Fitting an antibody to a patch of strand, loop and helix

An antibody meeting this site faces a mixed chemical problem. Aromatic rings and small hydrophobic side chains need shielding from water, yet they lie among arginines and exposed loop backbone, which give up water at a cost unless they find polar partners. The target is a DUF3883 domain-containing protein from the Telluria group, possibly a single domain of it, and the binder is an antibody Fv. All structures and binding effects described here are predicted, not measured.

Target sequence: MMDSPEKFATSLISLALVRKGYTTSKEIRYGNGLRADLFAVGKIGDVEENFVVEVRAIPDHRSTPPKPDALRARYKAAFGVTVYLAFFVDKEDLLIVDDQLQKRMRFSDEQIRLEPISLQAAPRLDLTTS

Starting design: VH: DVQLQESGPSLVKPSQTLSLTCSVTGDSITSDLSSWIRKFPGNRLEYMGYVLDKEFISYNPSLKSRISITRDTSKNQYYLDLNSVTTEDTATYYCANIPRNYWGQGTLVTVSA VL: DIVLTQSPATLSVTPGNSVSLSCRASQSISIGLHWYQQKSHESPRLLIKFKTVRESGIPSRFSGSGSGTDFTLSINSVETEDFGMYFCQQNYNDPYTFGGGTKLEIK

Co-folded model of the target and the binder:
């Protein structure tokens, strides 16, 4: 079966985190409200850490994604842990991730480009959602 | 430092409404999960419900027709209203932000004629 | 409702020995299982979150493990301050539920 764009991107991120030494779990629920796509546990250097990754698919990078700060805050309120965002631009074979998430990944793929959120043009990616 | 403190009556008569206040200091509750938990005699814990925002409200079905959790962000407080209490509602009541691991000290409420 | 069944109800142990406390969920809850300690007249204290993640400030003698339905809290070399009640709690689905608890007491 073909996976959804979000499930595909989630698998790429999970593999990249596992290659970096994290243990991952998929499809983490929080009541009837929120789901997180990934939960990761591991080390960076000597520091033990855990975090959630929320993955969203968008049709192209000109689309208006949810405001990242508000989205992170909502997921942090629900899960009580650090939250990183990832946006998969299906039509462009592009995965855009929080800069700190990128540092935690050993990413390699022949077709999918990985870029940090900080590299995106502000008007196209830092749009306010309503 | 974030602190939560319960306040309200320690004695309530059957059929009345139990109303408690959780006062939060040290941080704003606007992006917090606001919950109430109670412990019965015999050490049984019950998650009564939570409010995160207008779209994420959950009450224990055993209390659904009787419970209301509301918030006043300008006072940084949230509230429990439990209607039509009986002696079986006698418990220690805790307010808590479970995800962030903040708990009040608990307040014993006795329901007695 | 997701039922969490804890066993044993009471566990007597000599300090220095290791113990395991069990929590079984009535359905898979993935990693949505958390462990609390509660001593007399105190608020619950979070020990382990999301099945395996030790909360900051919790001694390394505490650890969590398990599957999506069978969960274990392990305490290596029990110390005298470890005696009290232990509860598992799930936040996988509404309503959130607690287990019935295990009392850890001195032998």
């Amino acid at each position: 079966m073909m996976d959804s764009p979000e499930k595909f991107a989630t698998s790429l991120i999970s593999l990249a985190l596992v290659r970096k030494g994290y243990t991952t779990s998929k499809e983490i629920r929080y009541g009837n409200g929120l789901r997180a796509d990934l939960f990761a546990v591991g080390k960076i250097g000597d520091v033990e850490e855990n975090f959630v990754v929320e993955v969203r698919a968008i049709p192209d990078h000109r689309s208006t994604p949810p405001k990242p700060d508000a989205l992170r805050a909502r997921y942090k309120a629900a899960f009580g842990v650090t939250v990183y965002l990832a946006f998969f631009v299906d039509k462009e074979d592009l995965l855009i991730v929080d800069d700190q998430l990128q540092k935690r990944m050993r990413f390699s793929d022949e077709q999918i480009r990985l870029e940090p959120i900080s590299l995106q043009a502000a008007p196209r990616l830092d749009l306010t959602t309503s | 430092d974030v602190q939560l403190q319960e306040s309200g009556p320690s004695l309530v008569k059957p059929s009345q409404t139990l109303s408690l206040t959780c006062s939060v200091t040290g941080d704003s509750i606007t992006s917090d999960l606001s919950s109430w938990i109670r412990k019965f005699p015999g050490n049984r814990l019950e998650y009564m419900g939570y409010v995160l925002d207008k779209e994420f409200i959950s009450y224990n079905p055993s209390l659904k027709s009787r419970i209301s959790i509301t918030r006043d962000t300008s006072k940084n407080q949230y509230y429990l209203d439990l209607n039509s209490v009986t002696t079986e509602d006698t418990a220690t009541y805790y307010c808590a932000n479970i995800p962030r691991n903040y708990w009040g000290q608990g307040t014993l409420v006795t329901v007695s004629a | 409702d997701i039922v969490l069944t804890q066993s044993p109800a009471t566990l007597s142990v000599t300090p220095g020995n290791s113990v395991s406390l069990s929590c079984r969920a009535s359905q898979s809850i993935s990693i949505g299982l958390h462990w609390y300690q509660q001593k007399s007249h105190e608020s619950p204290r979070l020990l382990i979150k999301f099945k395996t993640v030790r909360e900051s400030g919790i001694p390394s003698r505490f650890s969590g493990s398990g599957s999506g339905t069978d969960f274990t809290l392990s305490i290596n070399s029990v110390e005298t301050e470890d005696f009290g009640m232990y509860f598992c709690q799930q936040n996988y689905n509404d309503p959130y539920t607690f287990g019935g608890g295990t009392k850890l007491e001195i032998k």

Numbering runs sequentially along each chain, not by an antibody scheme. Binder residues carry the label VH or VL, and unlabelled residues belong to the target. At the start, VH lies against the helical Arg74 and Ala78, VL covers a strand surface around Phe39, and both chains meet at Tyr30. Each step is compared with the working design, the best one so far.

We begin with VH Ile98Thr + VL Ser30Asn + VL Tyr92Asn. VH Ile98 has no steady contact, VL Ser30 grazes Lys26 and Ile28, and VL Tyr92 rests against Arg29. The combination is expected to help and becomes the working design. VL Asn30 hydrogen bonds to the backbone of Lys26 and Glu27, VL Asn92 keeps the Arg29 contact, and VH Thr98 remains uninvolved. The longer reach of an amide over a hydroxyl plausibly matters at VL 30, but the credit cannot be divided.

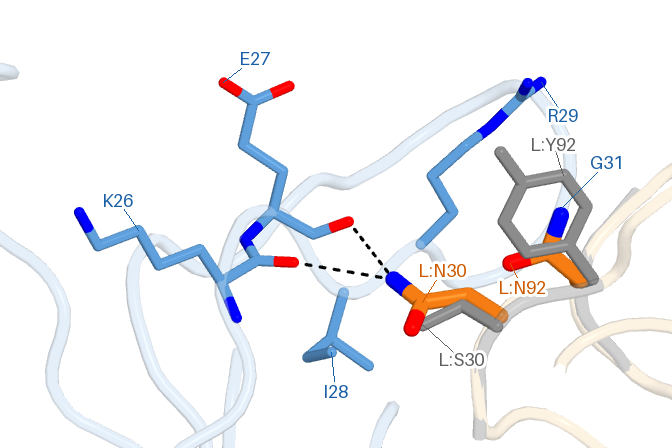
VL Ser30Asn and VL Tyr92Asn near target Lys26, Glu27 and Arg29, with old side chains gray, new ones orange and target residues blue. The close-ups each come from a single predicted structure, whose polar contacts are dashed; a bond that most other predictions lack is treated as absent in the text.

VL Asn92Asp places a charge on the CDR-L3 residue lying against Arg29. The result is far inferior by the score. No salt bridge forms: the aspartate leaves Arg29 and makes a backbone hydrogen bond with Gly31, while VH Leu33 and VH Tyr50 lose Tyr30. The altered loop probably disturbs packing at the centre of the site.

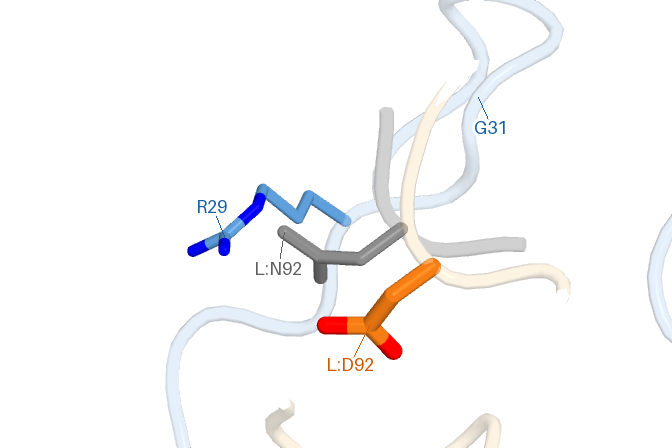
VL Asn92Asp with target Arg29 and Gly31.

In CDR-L2, VL Phe50Met replaces a ring that sits against Phe39 and Phe79. This is expected to hurt badly. The complex can no longer be modelled with confidence, so the new contacts are unknown. A flexible methionine may be a poor substitute for a flat ring among aromatic neighbours.

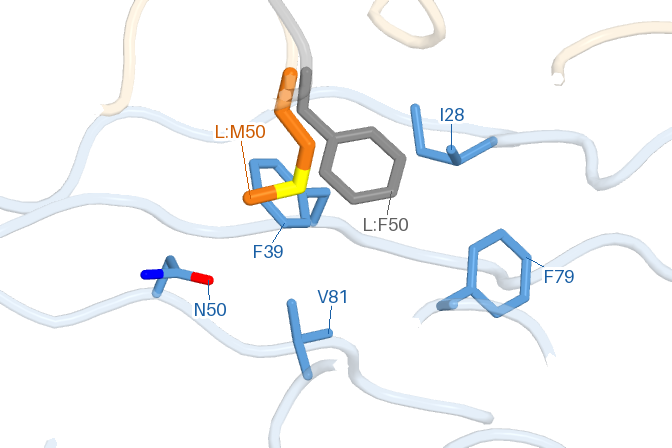
VL Phe50Met, laid onto the earlier pose, with target Phe39 and Phe79.

VL Asn30Phe exchanges the amide bonded to the Lys26 and Glu27 backbone for a ring. By the score it is far inferior, and its placement on the target is uncertain. Phenylalanine cannot make those side-chain hydrogen bonds, and its bulk may also crowd the backbone.

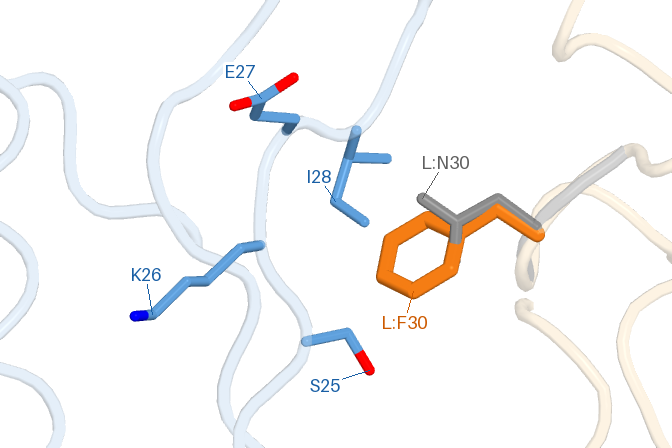
VL Asn30Phe, laid onto the earlier pose, with target Lys26 and Glu27.

With VL Asn92Ser, the side chain against Arg29 becomes shorter. The substitution is expected to hurt greatly. Serine only brushes Arg29, Tyr30 and Gly31, and again VH Leu33 and VH Tyr50 lose Tyr30. Aspartate and serine both give up the Arg29 packing that tyrosine and asparagine provide, suggesting that it steadies the neighbouring contacts.

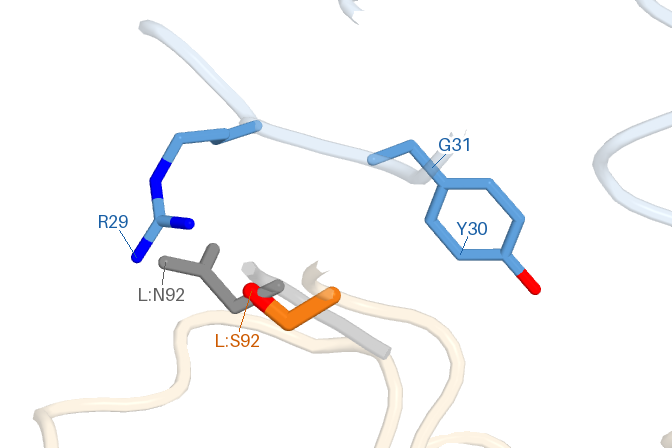
VL Asn92Ser with target Arg29, Tyr30 and Gly31.

The next step is VH Leu52Ala + VH Phe56Ile + VL Asn30Phe. VH Leu52 lies on Arg74, Ala77 and Ala78, VH Phe56 covers Gly33 and Leu34, and VL Asn30 bonds to the Lys26 and Glu27 backbone. The variant is far inferior by the score, with no reliable binding arrangement. Since VL Asn30Phe does this alone, we learn little about the VH substitutions.

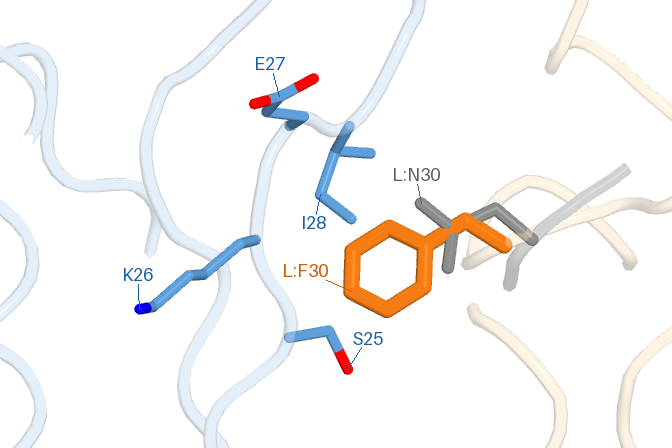
VL Asn30Phe, laid onto the earlier pose, beside target Ser25 through Ile28.

VH Asp32Asn neutralizes a CDR-H1 residue that just reaches Ala77. It is expected to help and is carried forward. Asparagine touches Ala77 just as lightly, while VH Pro99 gains Ala78 and VH Tyr50 loses Tyr30. The contacts offer no clear explanation, though a neutral group may be cheaper to hold near a nonpolar helix face.

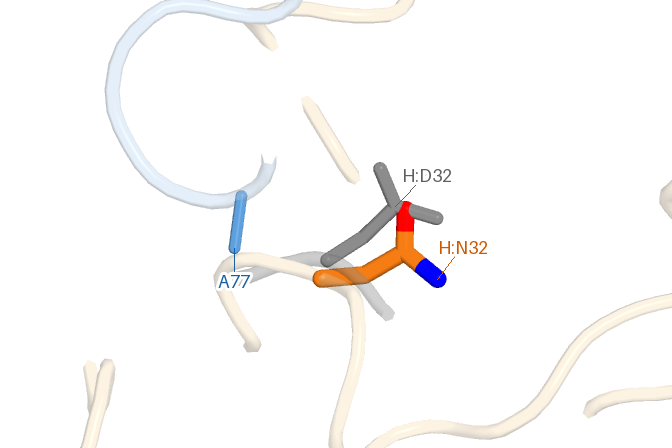
VH Asp32Asn with target Ala77.

VH Glu55Trp replaces a salt-bridge partner of Arg74 in CDR-H2. The working design is superior by the score and stays. Tryptophan makes only glancing contact with the arginine, so a bulky ring apparently finds little to bury itself against here.

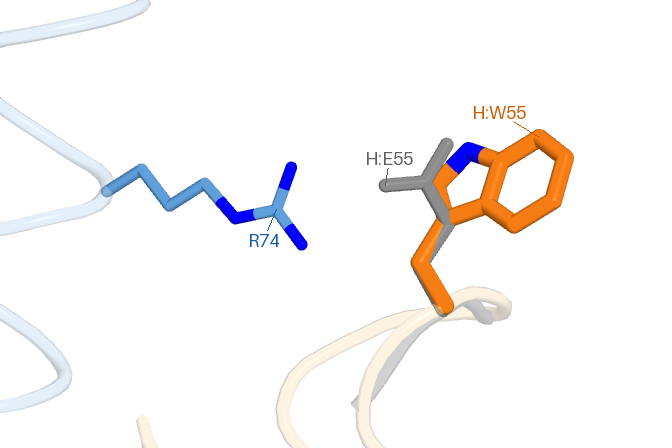
VH Glu55Trp with target Arg74.

VH Ile57Leu swaps isomers at a position with no lasting target contact. The score is essentially unchanged, and isoleucine stays. Leucine also makes no steady contact. The salt bridge from VH Glu55 to Arg74 disappears, so losing that bridge is probably not the whole explanation for the tryptophan result.

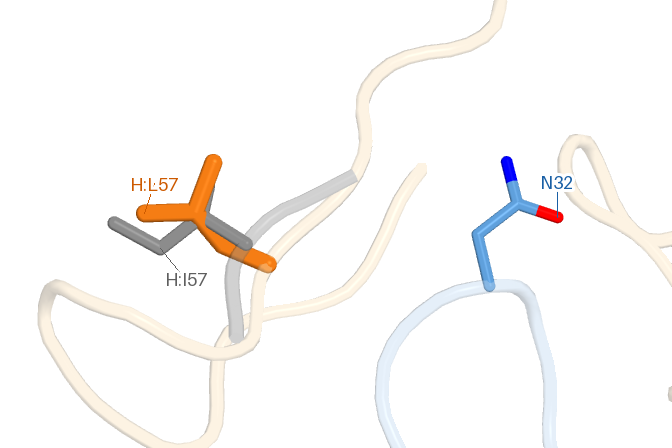
VH Ile57Leu with target Asn32.

VH Phe56Ile now appears alone, replacing a ring that touches Gly33, Leu34 and Arg74. It is expected neither to help nor to hurt, and is not kept. Isoleucine reaches the same residues, which suggests that this contact needs no aromatic ring.

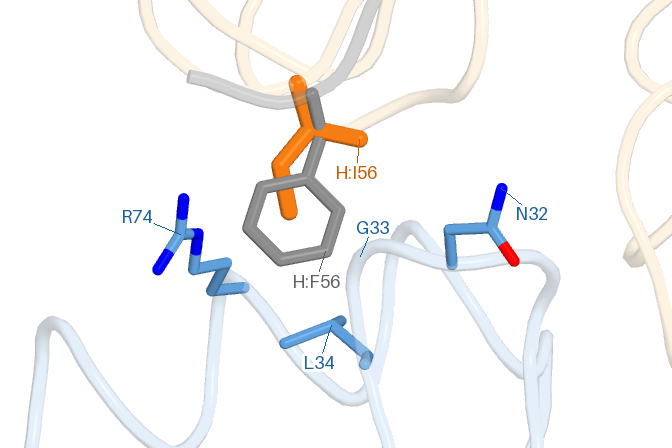
VH Phe56Ile with target Gly33, Leu34 and Arg74.

In CDR-L3, VL Tyr96Leu changes a residue lying against Tyr30. The variant is superior by the score and becomes the working design. Leucine keeps that contact, VH Tyr50 and VH Phe56 join it on Tyr30, and VH Leu33 gains Ala78. A smaller hydrophobic side chain may let VH close around the target's ring. The gain comes despite the loss of the VH Glu55 salt bridge.

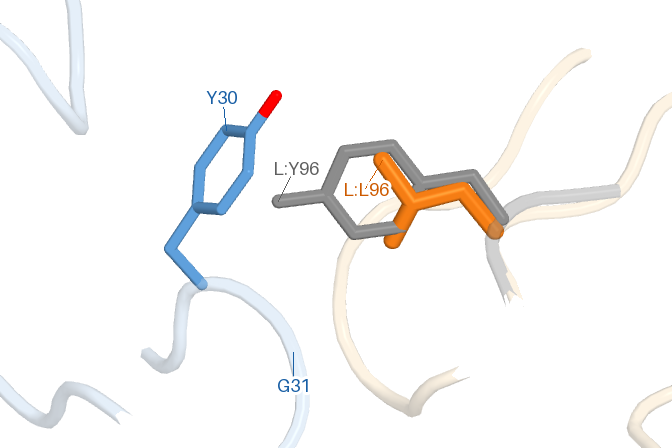
VL Tyr96Leu with target Tyr30 and Gly31.

VH Phe56Asn puts a small polar group where the ring now touches Tyr30, Gly33, Leu34 and Ala78. The score shows no real difference, so phenylalanine remains. Asparagine merely skims Gly33, Leu34 and Arg74. Despite its broad contact, the ring seems to contribute little that is indispensable.

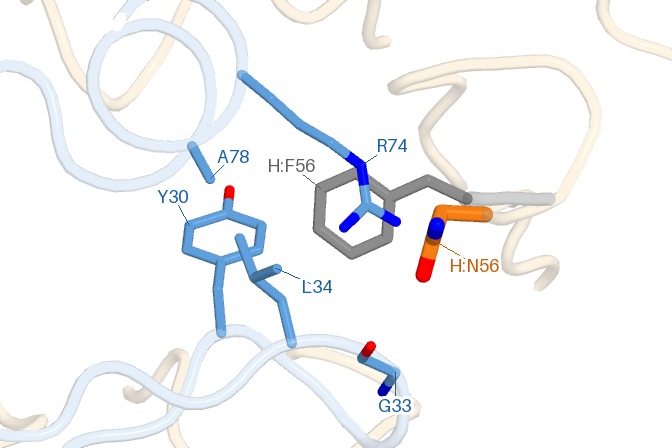
VH Phe56Asn with target Tyr30, Gly33, Leu34, Arg74 and Ala78.

Consider VH Phe56Ala + VL Asn91Tyr + VL Asn92Leu. VH Phe56 has the contacts just described, VL Asn91 touches Tyr30 and bonds backbone to backbone with Gly31, and VL Asn92 lies on Arg29. Together these are expected to hurt severely. Both VL positions keep their contacts, but VH Ala56 only grazes Arg74 and VL Asn30 loses its bond to Glu27. Added bulk in CDR-L3 may strain the fit, although no single substitution can be blamed.

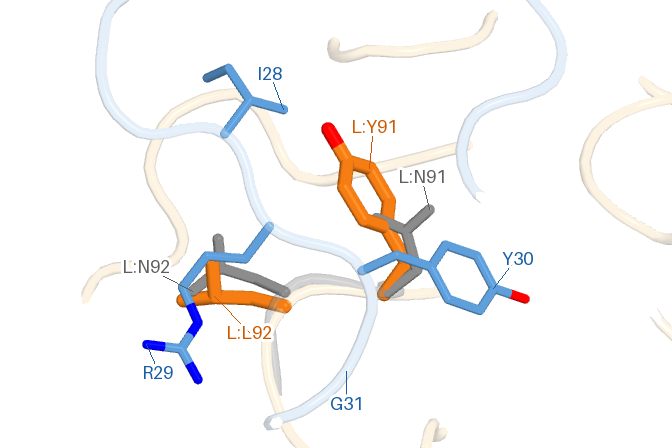
VL Asn91Tyr and VL Asn92Leu with target Arg29, Tyr30 and Gly31.

Another step combines VL Ile31Asn + VL Lys49Tyr + VL Leu96Phe. VL Ile31 nestles against Ser25, Ile28 and Phe39, the framework residue VL Lys49 brushes Asn50 and Val81, and VL Leu96 touches Tyr30. This set is far inferior by the score. VL Asn31 trades its packing for a hydrogen bond to Ser25, VL Tyr49 rests on Val81, and VL Phe96 touches Tyr30 and Gly31. VH Pro99 loses Ala78 and Phe79. Lost hydrophobic cover at VL 31 and a ring restored at VL 96 are both plausible causes.

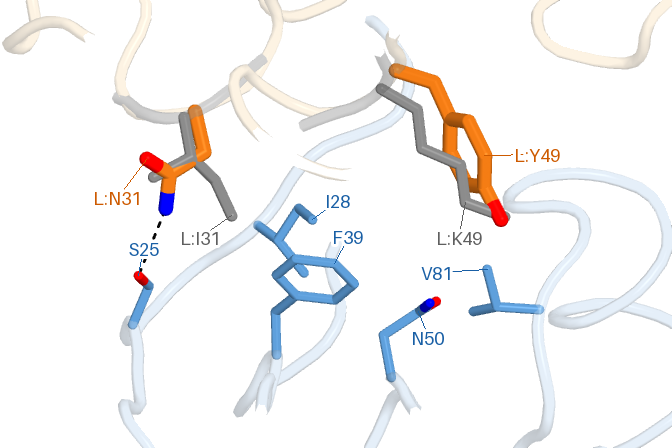
VL Ile31Asn and VL Lys49Tyr with target Ser25, Ile28, Phe39, Asn50 and Val81.

VH Pro99Gly removes the CDR-H3 ring that touches Tyr30, Ala78 and Phe79. No appreciable effect is expected, and proline is retained. Glycine makes a backbone hydrogen bond with Gly80, and VH Thr98 bonds to Tyr30. New polar contacts apparently offset the lost packing.

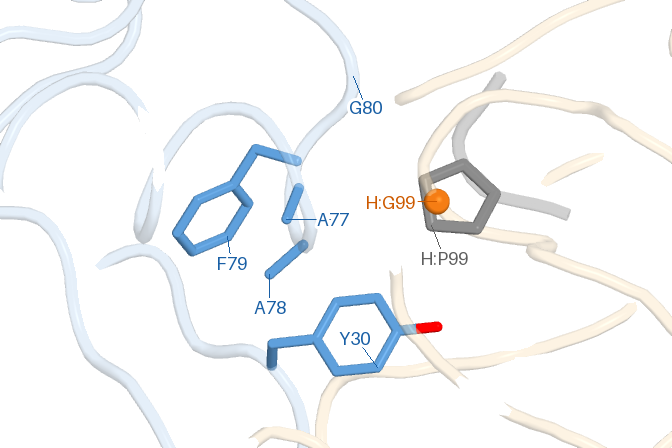
VH Pro99Gly with target Tyr30, Ala78, Phe79 and Gly80.

VH Leu52Tyr enlarges a side chain resting on Ala77. The two designs are about level by the score, so leucine stays. Tyrosine reaches Arg74 as well as Ala77, but VH Pro99 loses Tyr30 and Ala78, and VH Arg100 approaches the like-charged Lys76. The gains and losses may cancel.

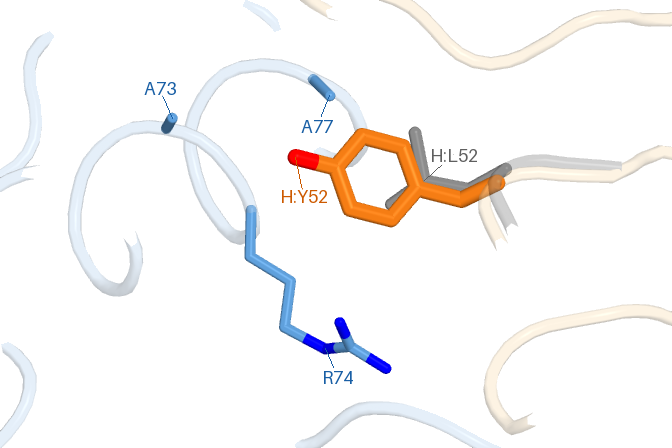
VH Leu52Tyr with target Ala73, Arg74 and Ala77.

In VH Asn32Ser + VH Leu52Arg + VH Phe56Tyr, the old residues respectively graze Ala77, rest on Ala77, and cover Tyr30, Gly33, Leu34 and Ala78. The score hardly moves, and the working design stands. VH Ser32 still only grazes Ala77, while VH Arg52 and VH Tyr56 hydrogen bond to the Gly33 backbone. The new arginine also sits near Arg74, which loses its salt bridge with VH Asp53. The added bonds may balance the less favorable charges.

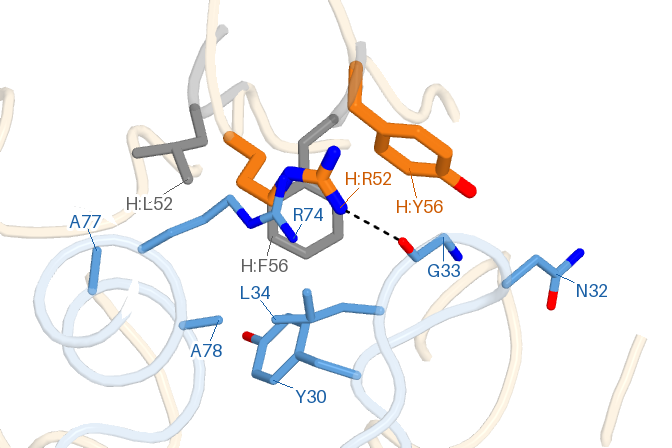
VH Leu52Arg and VH Phe56Tyr with target Tyr30, Gly33, Leu34, Arg74 and Ala77.

The best design overall is the one reached with VL Tyr96Leu, which also carries VH Asp32Asn + VH Ile98Thr + VL Ser30Asn + VL Tyr92Asn. It is far superior to the start by the score, and its interface is predicted with confidence.

Final design: VH: DVQLQESGPSLVKPSQTLSLTCSVTGDSITSNLSSWIRKFPGNRLEYMGYVLDKEFISYNPSLKSRISITRDTSKNQYYLDLNSVTTEDTATYYCANTPRNYWGQGTLVTVSA VL: DIVLTQSPATLSVTPGNSVSLSCRASQSINIGLHWYQQKSHESPRLLIKFKTVRESGIPSRFSGSGSGTDFTLSINSVETEDFGMYFCQQNNNDPLTFGGGTKLEIK

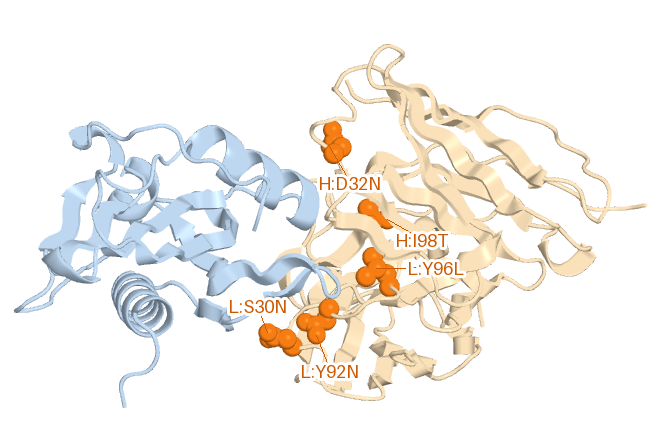
The whole final complex, with the target pale blue, the binder pale orange and side chains that differ from the start as orange spheres.

The predictions favor a binder that encloses Tyr30, here with VH Leu33, Tyr50, Phe56 and Pro99 on the heavy chain and VL Asn91 and VL Leu96 on the light chain. At VL 96 they prefer leucine to tyrosine. They also favor an aromatic ring at VL 50 against Phe39 and Phe79, flanked by the hydrophobic VL Ile31 and VL Val53, although the evidence for those two is weaker.

Along the target's loop, the predictions favor neutral amides: VL Asn30 bonding to the Lys26 and Glu27 backbone, and VL Asn92 lying against Arg29. VL Asp94, never varied, adds hydrogen bonds to Asn32. On the helix side, asparagine is preferred to aspartate at VH 32, while VH 52, 56 and 99 accept quite different side chains, and the salt bridges to Arg74 appear negotiable. The substitutions to avoid are methionine at VL 50, phenylalanine at VL 30, aspartate or serine at VL 92 and, less severely, tryptophan at VH 55.